Substitutions in a minibinder against a (2Fe-2S)-binding protein

The target is a (2Fe-2S)-binding protein from Cyanobacteriota.

Target sequence: MTFQHPSSSPSPSSPSSHPPISPSISLHFPNTDYPAIAVDPHQPLYANLTLHNSPILFGCRTGICGTCLVAATGDMLSADADEQEVLDILAPHCPTVRLACQIHAIGDLTLTPLQQNPS

Starting binder sequence: MKKKVLEAMKRLFRRRAKKIPDLEPKDKEMILAIAEFGIENGDIEEFEKRKNDFMRHHHFKNKDAYRIVISFFRLVYRYLKKKQKHHHHN

Computed backbone of the complex, before any changes:
Amino acid sequence: MTFQHPSSSPSPSSPSSHPPISPSISLHFPNTDYPAIAVDPHQPLYANLTLHNSPILFGCRTGICGTCLVAATGDMLSADADEQEVLDILAPHCPTVRLACQIHAIGDLTLTPLQQNPS
Amino acid sequence: MKKKVLEAMKRLFRRRAKKIPDLEPKDKEMILAIAEFGIENGDIEEFEKRKNDFMRHHHFKNKDAYRIVISFFRLVYRYLKKKQKHHHHN
């Protein structure tokens, strides 16, 4: 397990040469050509997801812009009040919709991007 | 329904921008007016023109101000695109 206690912003300073040691979870992307991927649940999803390995787009990564809107099922923490505020605007009455950049996964997830054309 | 979304947008922006003293009150009002125009009219092209004009002419003193404002405009854009594709149903 690696932890950092500098107060730096979202720029990770740790080398990425370390293989995952802790248990990983699986992310599934049904109805896409992207195979399931194993990720560290203690990292935000965007730390391991790229345009090469995931259909999910990330924008601001701060939970405002809605670029990462997904339908999500599986084992994850509930949206906090800040995230829910954005969800109420973009996806009212859609209980499975989340901002992928704000998801804290507990177990395996199934993710379907809801944003296809950000521009 | 538009009134509720607009008020939620205003509340969200004001809360997120509260920590950024570099945005003058008149700039915050202009940002909110651009969002209000987009939501009231549903005119994505004109909204983007007004947004781009503001972003080009405003002098951002720090990255946090820029990030909050551009993220807010992206939120408005996403709402307008979603409403355009799936308008008034489901």
């Amino acid at each position: 397990m690696t932890f950092q206690h500098p107060s730096s912003s979202p720029s990770p300073s740790s080398p990425s040469s370390h293989p995952p040691i802790s248990p990983s979870i699986s992310l599934h992307f049904p109805n896409t050509d992207y195979p399931a991927i194993a990720v560290d649940p203690h990292q935000p999803l965007y730390a391991n997801l790229t345009l090469h390995n995931s259909p999910i787009l990330f924008g601001c990564r701060t939970g405002i812009c809605g670029t990462c809107l997904v339908a999500a099922t599986g084992d994850m923490l509930s949206a906090d009040a800040d995230e829910q505020e954005v969800l109420d605007i973009l996806a009212p009455h859609c209980p499975t919709v989340r901002l992928a950049c704000q998801i804290h996964a507990i177990g395996d997830l199934t993710l379907t991007p809801l944003q296809q054309n950000p521009s | 329904m538009k009134k509720k979304v607009l008020e939620a947008m205003k509340r969200l922006f004001r809360r997120r921008a509260k920590k950024i003293p570099d945005l003058e009150p008149k700039d915050k009002e202009m940002i909110l007016a651009i969002a209000e125009f987009g939501i009231e009219n549903g005119d994505i092209e004109e909204f983007e023109k007004r947004k781009n004009d503001f972003m080009r002419h405003h002098h951002f003193k720090n990255k946090d101000a820029y990030r909050i404002v551009i993220s807010f405009f992206r939120l408005v854009y996403r709402y307008l695109k979603k409403k355009q594709k799936h308008h008034h149903h489901n």

All structures and binding outcomes here are computed predictions, not laboratory measurements.

In the starting design, the first reference for comparison, binder Leu12 in helix 1 rests on target Glu85 and Val86, while binder Arg16 touches target Ile64 and hydrogen-bonds to the backbone of target Asp82. Is predicted binding impaired by p.Leu12Gly + p.Arg16Tyr?

Result: Yes, it is impaired, and the reference stays. The variant cannot be placed reliably on the target. Glycine removes a nonpolar side chain and may loosen the helix, while tyrosine may lose arginine's hydrogen bond, so either could be responsible.

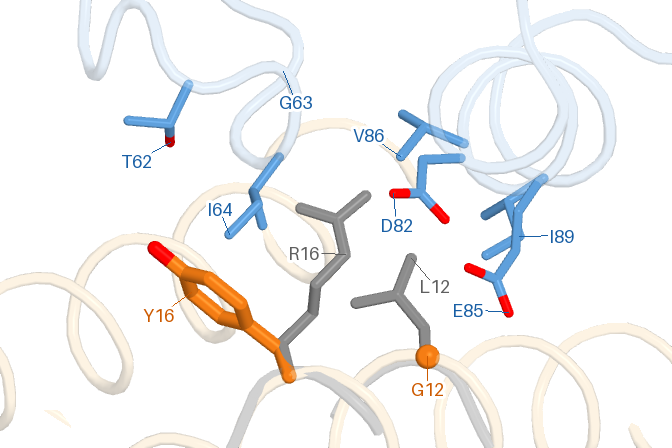
The p.Leu12Gly + p.Arg16Tyr variant laid onto the earlier design's pose near target Ile64, Asp82, Glu85 and Val86, with old side chains gray, new ones orange and target residues blue. In every panel, a dashed line is a polar contact in that particular model; the description keeps to bonds found in a majority of the models.

Binder Ala8 in helix 1 touches target Ile89. Binder Arg78 in helix 4 lies across target Gly66, Thr67, Leu90, Gln115 and Pro118, hydrogen-bonding to Thr67. Is p.Ala8Val + p.Arg78Asn predicted to improve on the reference?

Result: Yes, it is an improvement and becomes the reference. Val8 still touches target Ile89. Asn78 gives up arginine's broad packing, but keeps the bond to target Thr67 and adds one to the backbone of target Cys65. A short amide may suit this loop better than a long, flexible cation, though neither substitution is tested alone.

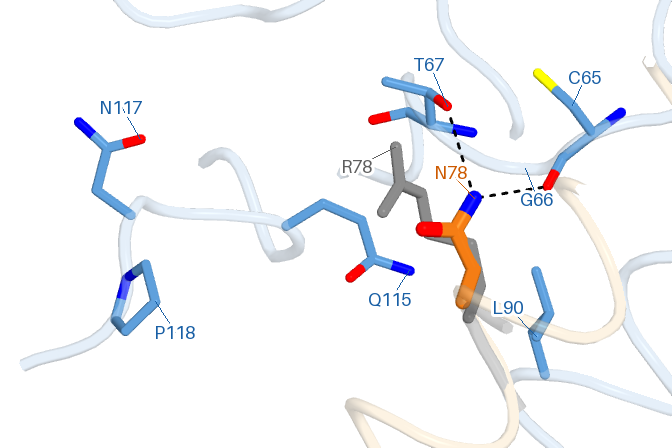
Binder p.Arg78Asn with target Cys65, Gly66, Thr67 and Leu90.

Binder Ser71 in helix 4 sits against target Cys60 and Ile64. Is predicted binding preserved in the p.Ser71Ala variant?

Result: It is preserved and improved, and Ala71 is carried forward. Alanine touches the same two residues. The likely reason for the gain is that this largely nonpolar spot suits a methyl group better than a hydroxyl, which is costly to bury without a partner.

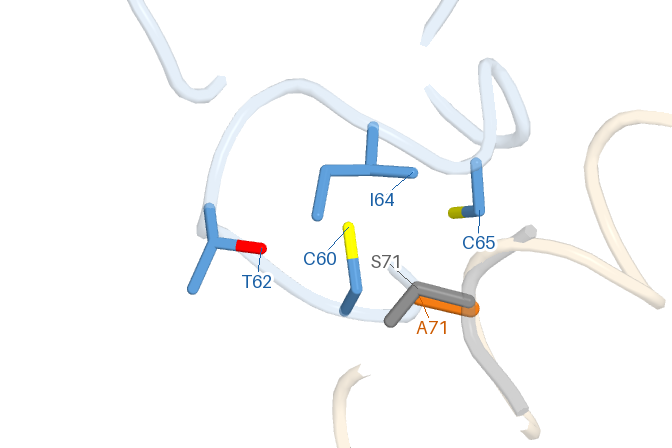
Binder p.Ser71Ala with target Cys60, Thr62, Ile64 and Cys65.

Farther along helix 4, binder Lys82 leans on target Leu90. Is predicted binding impaired by p.Lys82Ile?

Result: Not at all; it is enhanced, and this variant becomes the reference. Ile82 also meets target Leu90, and its branched hydrocarbon probably makes a better neighbor for leucine than a mobile, charged lysine does.

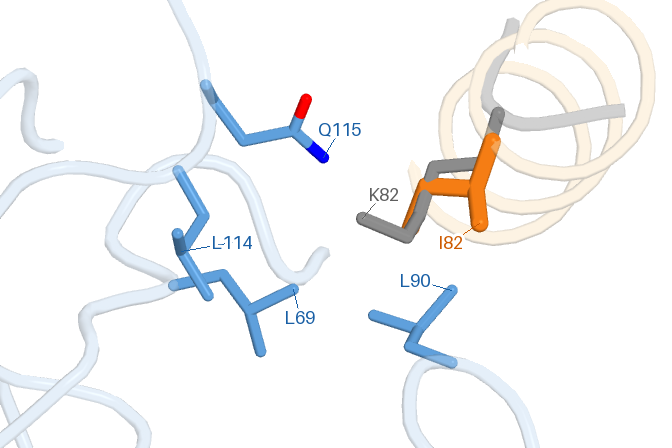
Binder p.Lys82Ile with target Leu69, Leu90, Leu114 and Gln115.

Binder Lys81, also in helix 4, has no lasting contact with the target. Is p.Lys81Arg predicted to be an improvement?

Result: No, it is roughly equal, so Lys81 stays. The arginine only grazes target Pro118, apparently too lightly to matter.

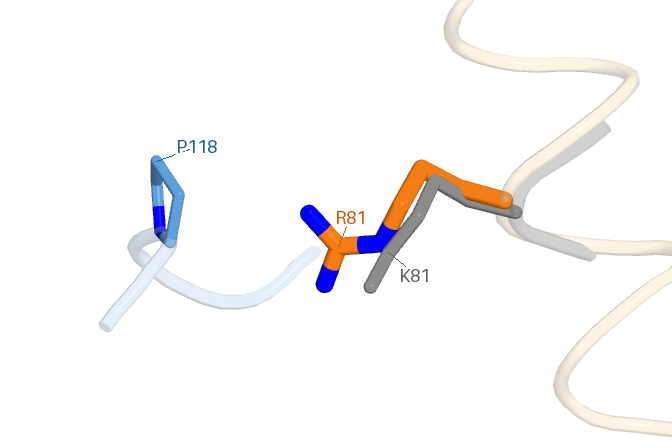
Binder p.Lys81Arg with target Pro118.

In helix 4, binder Ala71 rests on target Cys60 and Ile64, and binder Tyr79 on target Ile89. Is predicted binding preserved with p.Ala71Gly + p.Tyr79Phe?

Result: No, it is greatly reduced, and neither substitution is kept. Gly71 merely brushes target Cys60, Ile64 and Cys65, and Phe79 has only faint contact with target Ile89 and Leu90. New contacts, from binder Leu12 to target Ile64 and from binder Arg16 to the backbone of target Gly63, do not compensate. Glycine may leave a gap and weaken the helix, but the loss of tyrosine's hydroxyl could also contribute.

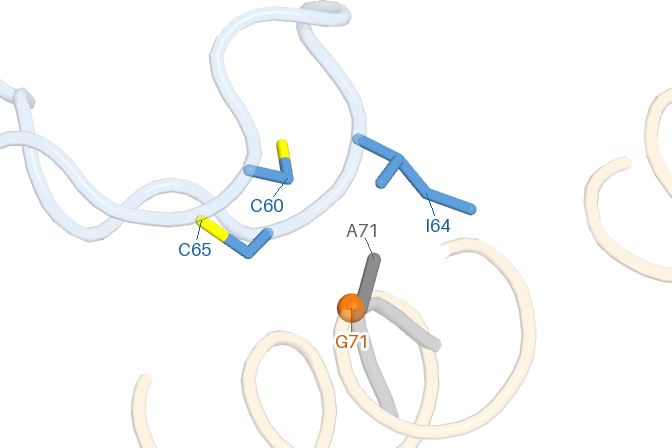
Binder p.Ala71Gly with target Cys60, Ile64 and Cys65.

Binder Leu75 in helix 4 spans Cys65 in a target loop and Ile89 and Leu90 in a target helix. Does p.Leu75Val impair predicted binding?

Result: Yes, severely, and Leu75 is retained. No dependable bound arrangement emerges for the variant. Valine is shorter and less suited to a helix, so it plausibly fails to fill the space between these two parts of the target.

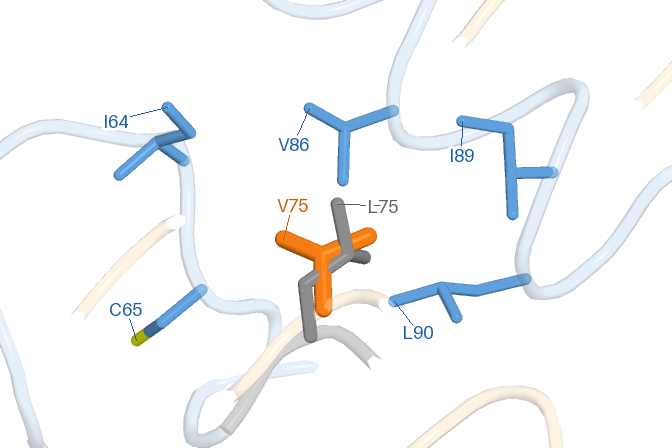
Binder p.Leu75Val with target Ile64, Cys65, Val86, Ile89 and Leu90.

In the current reference, binder Leu12 lies against target Glu85. Is p.Leu12Tyr expected to be an improvement?

Result: No, it is a large step backward and is dropped. Tyr12 touches target Glu85 and Val86, so the contacts alone do not explain the loss. Its bulky ring and polar tip may fit poorly against the target helix.

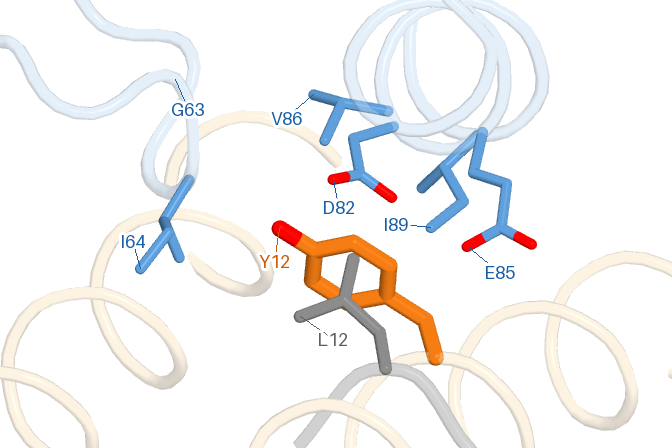
Binder p.Leu12Tyr with target Ile64, Asp82, Glu85 and Val86.

Binder Val8 touches target Glu85 and Ile89, and binder Leu12, a helical turn away, also meets that glutamate. Is predicted binding preserved with p.Val8Ala + p.Leu12Ile?

Result: It is preserved and improved, giving a new reference. The restored Ala8 touches target Ile89, and Ile12 reaches target Glu85 and Val86, although binder Leu75 loses its contact with target Ile89. Tyrosine reaches the same pair as isoleucine, so any benefit at position 12 probably comes from compact, nonpolar shape. The share owed to each substitution is unknown.

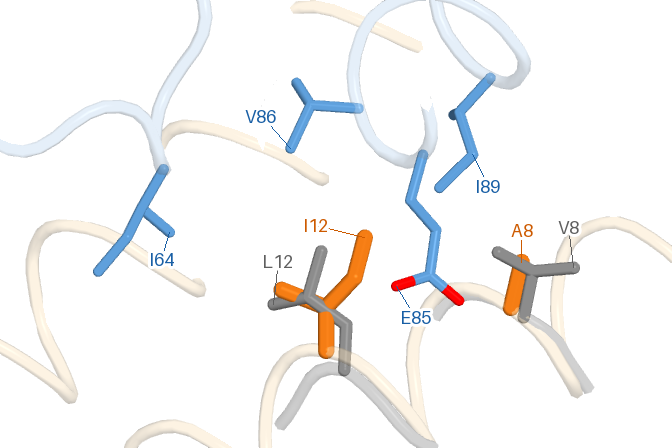
Binder p.Val8Ala + p.Leu12Ile with target Ile64, Glu85, Val86 and Ile89.

Binder Lys85 in helix 4 skims target Leu114 and Gln116. Is predicted binding impaired by p.Lys85Arg?

Result: No, it is preserved, and the reference is unchanged. Arg85 brushes target Leu114 and Gln115, which suggests that either long cation serves at this edge of the interface.

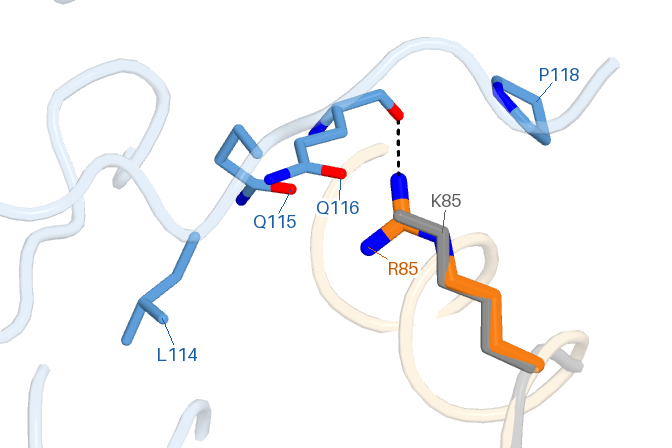
Binder p.Lys85Arg with target Leu114, Gln115, Gln116 and Pro118.

Binder Glu48 in helix 3 and Asn90 at the binder's tail make no persistent target contact. Is p.Glu48Arg + p.Asn90Gln predicted to improve on the reference?

Result: No, it is roughly equal and is not adopted. Neither new residue engages the target, which probably explains why even a charge reversal makes little difference.

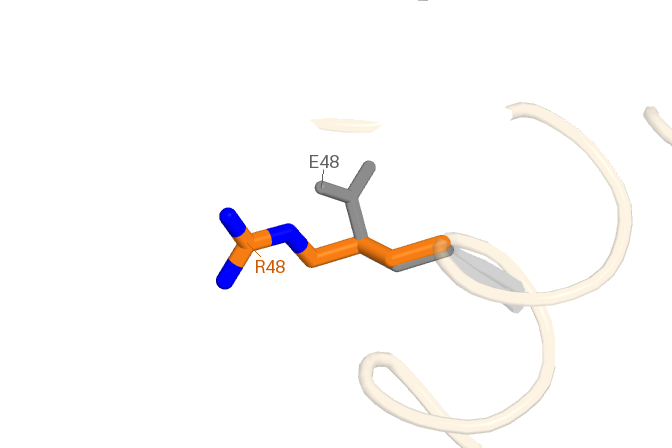
Binder p.Glu48Arg, with no target residue close enough to draw.

In helix 4, binder Arg67 has no stable partner on the target, while binder Arg74 lies against target Cys65. Is predicted binding preserved with p.Arg67Glu + p.Arg74Met?

Result: Yes, it is essentially preserved, and the reference keeps both arginines. Glu67 finds no partner either, and Met74 maintains the contact with target Cys65. That contact may depend more on a long side chain than on positive charge.

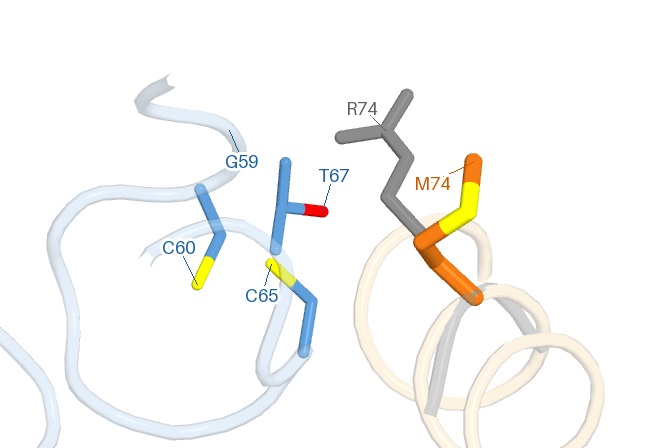
Binder p.Arg74Met with target Gly59, Cys60, Cys65 and Thr67.

Binder Arg16 now touches target Ile64 and hydrogen-bonds to the backbone of target Thr62. Does p.Arg16His impair predicted binding?

Result: No, it is preserved, though without a gain, so Arg16 stays. His16 holds on to target Ile64 but lacks the hydrogen bond, suggesting that this bond is dispensable.

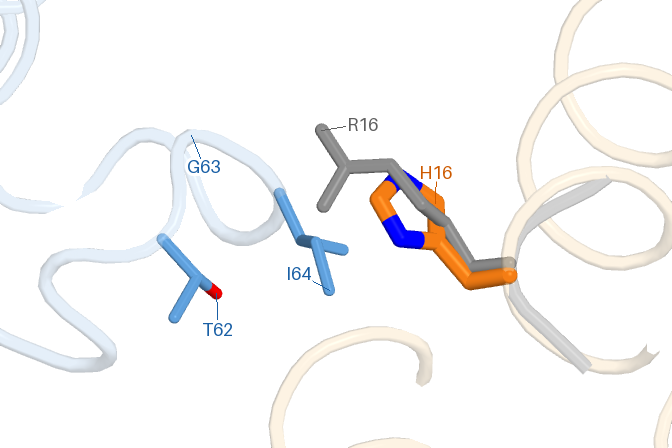
Binder p.Arg16His with target Thr62, Gly63 and Ile64.

Binder Ala8 and Tyr79 meet target Ile89 from helices 1 and 4, respectively. Is p.Ala8Leu + p.Tyr79Val predicted to be an improvement?

Result: No, it is a step backward and is set aside. Leu8 still rests on target Ile89, but Val79 only grazes target Ile89 and Leu90. Lost packing from the tyrosine is a plausible cause, as is crowding by the larger leucine, and this variant cannot separate them.

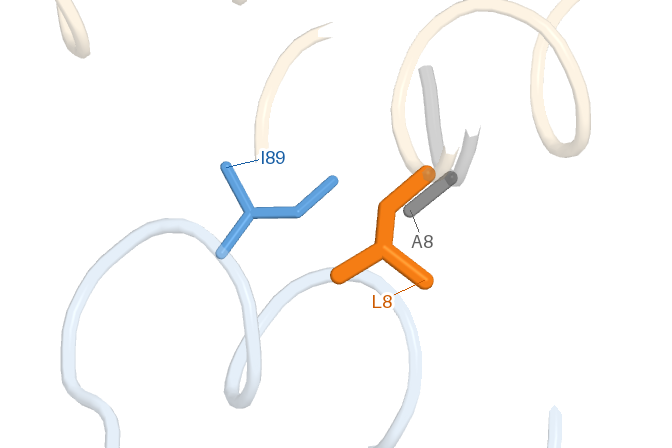
Binder p.Ala8Leu with target Ile89.

Binder Lys63, early in helix 4, does not consistently touch the target. Is predicted binding preserved in the p.Lys63Pro variant?

Result: Yes, it is essentially preserved, and the reference stands. Pro63 likewise forms no lasting contact. Proline often disrupts helices, but is probably tolerated here because it lies near the start of one.

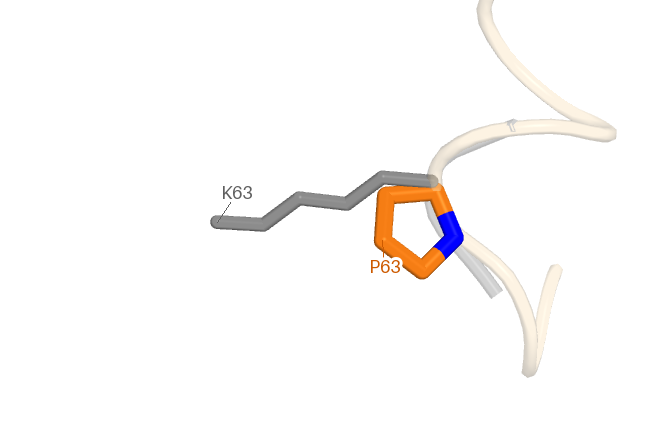
Binder p.Lys63Pro, with no target residue near enough to show.

Binder Phe73 in helix 4 also lacks a regular target contact. Is predicted binding impaired by p.Phe73Leu?

Result: No, it is preserved, but the substitution is not carried forward. Leu73 does not engage the target, and neighboring binder Arg74 loses its contact with target Cys65, hinting that this contact contributes little.

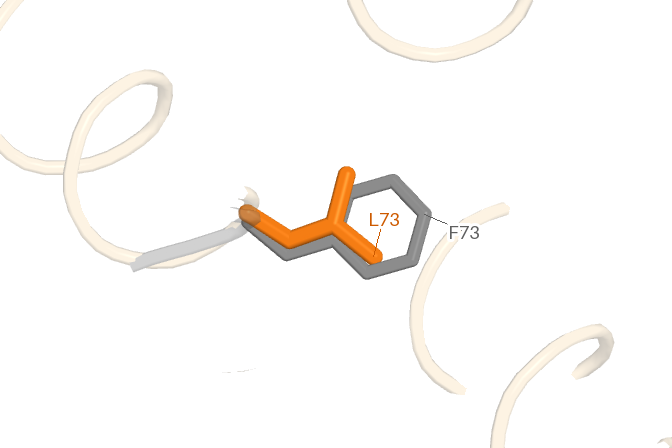
Binder p.Phe73Leu, with no target residue within drawing range.

Binder Arg15 in helix 1 lies against target Asp82 and forms salt bridges with both it and target Glu85. Binder Arg74 touches target Cys65. Is p.Arg15Leu + p.Arg74Lys predicted to improve on the reference?

Result: No, it is a large step backward, and the reference stays. Leu15 has no sustained target contact, whereas Lys74 still meets target Cys65. Since position 74 also appears to tolerate methionine, the lost salt bridges are the likelier cause, although neither substitution is isolated.

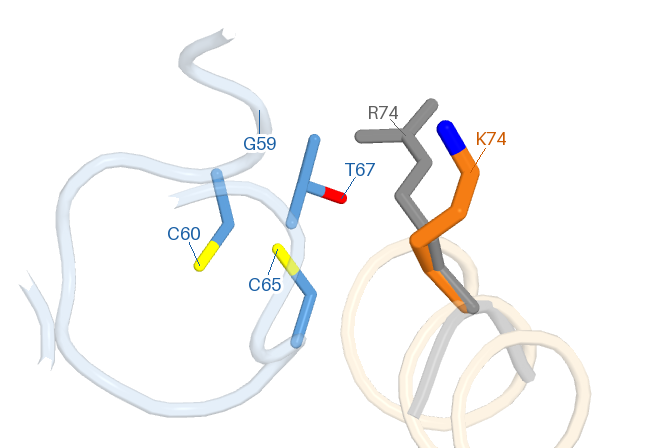
Binder p.Arg74Lys with target Gly59, Cys60, Cys65 and Thr67.

The best design overall is the reference reached with p.Val8Ala + p.Leu12Ile, which differs from the start by p.Leu12Ile + p.Ser71Ala + p.Arg78Asn + p.Lys82Ile. It is predicted to bind far better than the starting design, and its interface is modelled with confidence.

Final binder sequence: MKKKVLEAMKRIFRRRAKKIPDLEPKDKEMILAIAEFGIENGDIEEFEKRKNDFMRHHHFKNKDAYRIVIAFFRLVYNYLKIKQKHHHHN

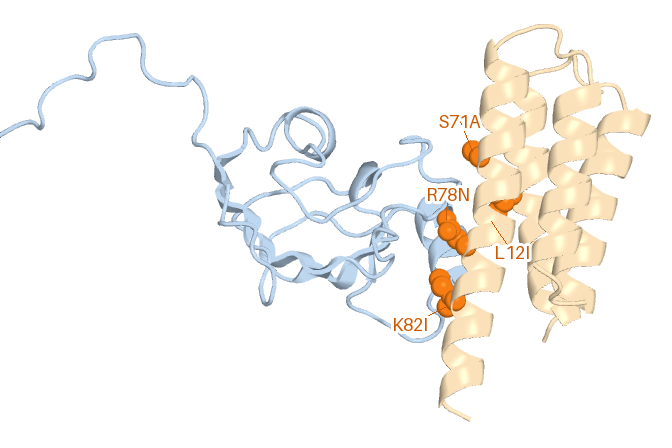
The whole final complex, with the target pale blue, the binder pale orange and side chains that differ from the start as orange spheres.

What does this target want from a binder? On binder helix 4, the predictions favor closely fitted, mostly nonpolar side chains: a small Ala71 against target Cys60 and Ile64, Leu75 reaching target Cys65 and Leu90, and Ile82 on target Leu90. The best design also has a short polar Asn78 bonding to target Thr67 and the Cys65 backbone, and Tyr79 on target Ile89, though the evidence for both comes from paired substitutions.

On binder helix 1, the favored design places Ala8 and Met9 on target Ile89 and a compact Ile12 against target Glu85 and Val86. Positive charge meets the target's acidic patch, with binder Arg15 bridging target Asp82 and Glu85 and binder Arg11 pairing with the same glutamate. Binder Met9 and Arg11 are never varied, so their importance is inferred from contacts alone.

The predictions argue most directly against valine at binder position 75 and tyrosine at 12. Paired substitutions also caution against glycine at 12 or 71 and against replacing Arg15 or Tyr79. Histidine at 16 and methionine at 74 appear tolerated, while the substitutions tried at the rim or away from the interface bring no predicted gain.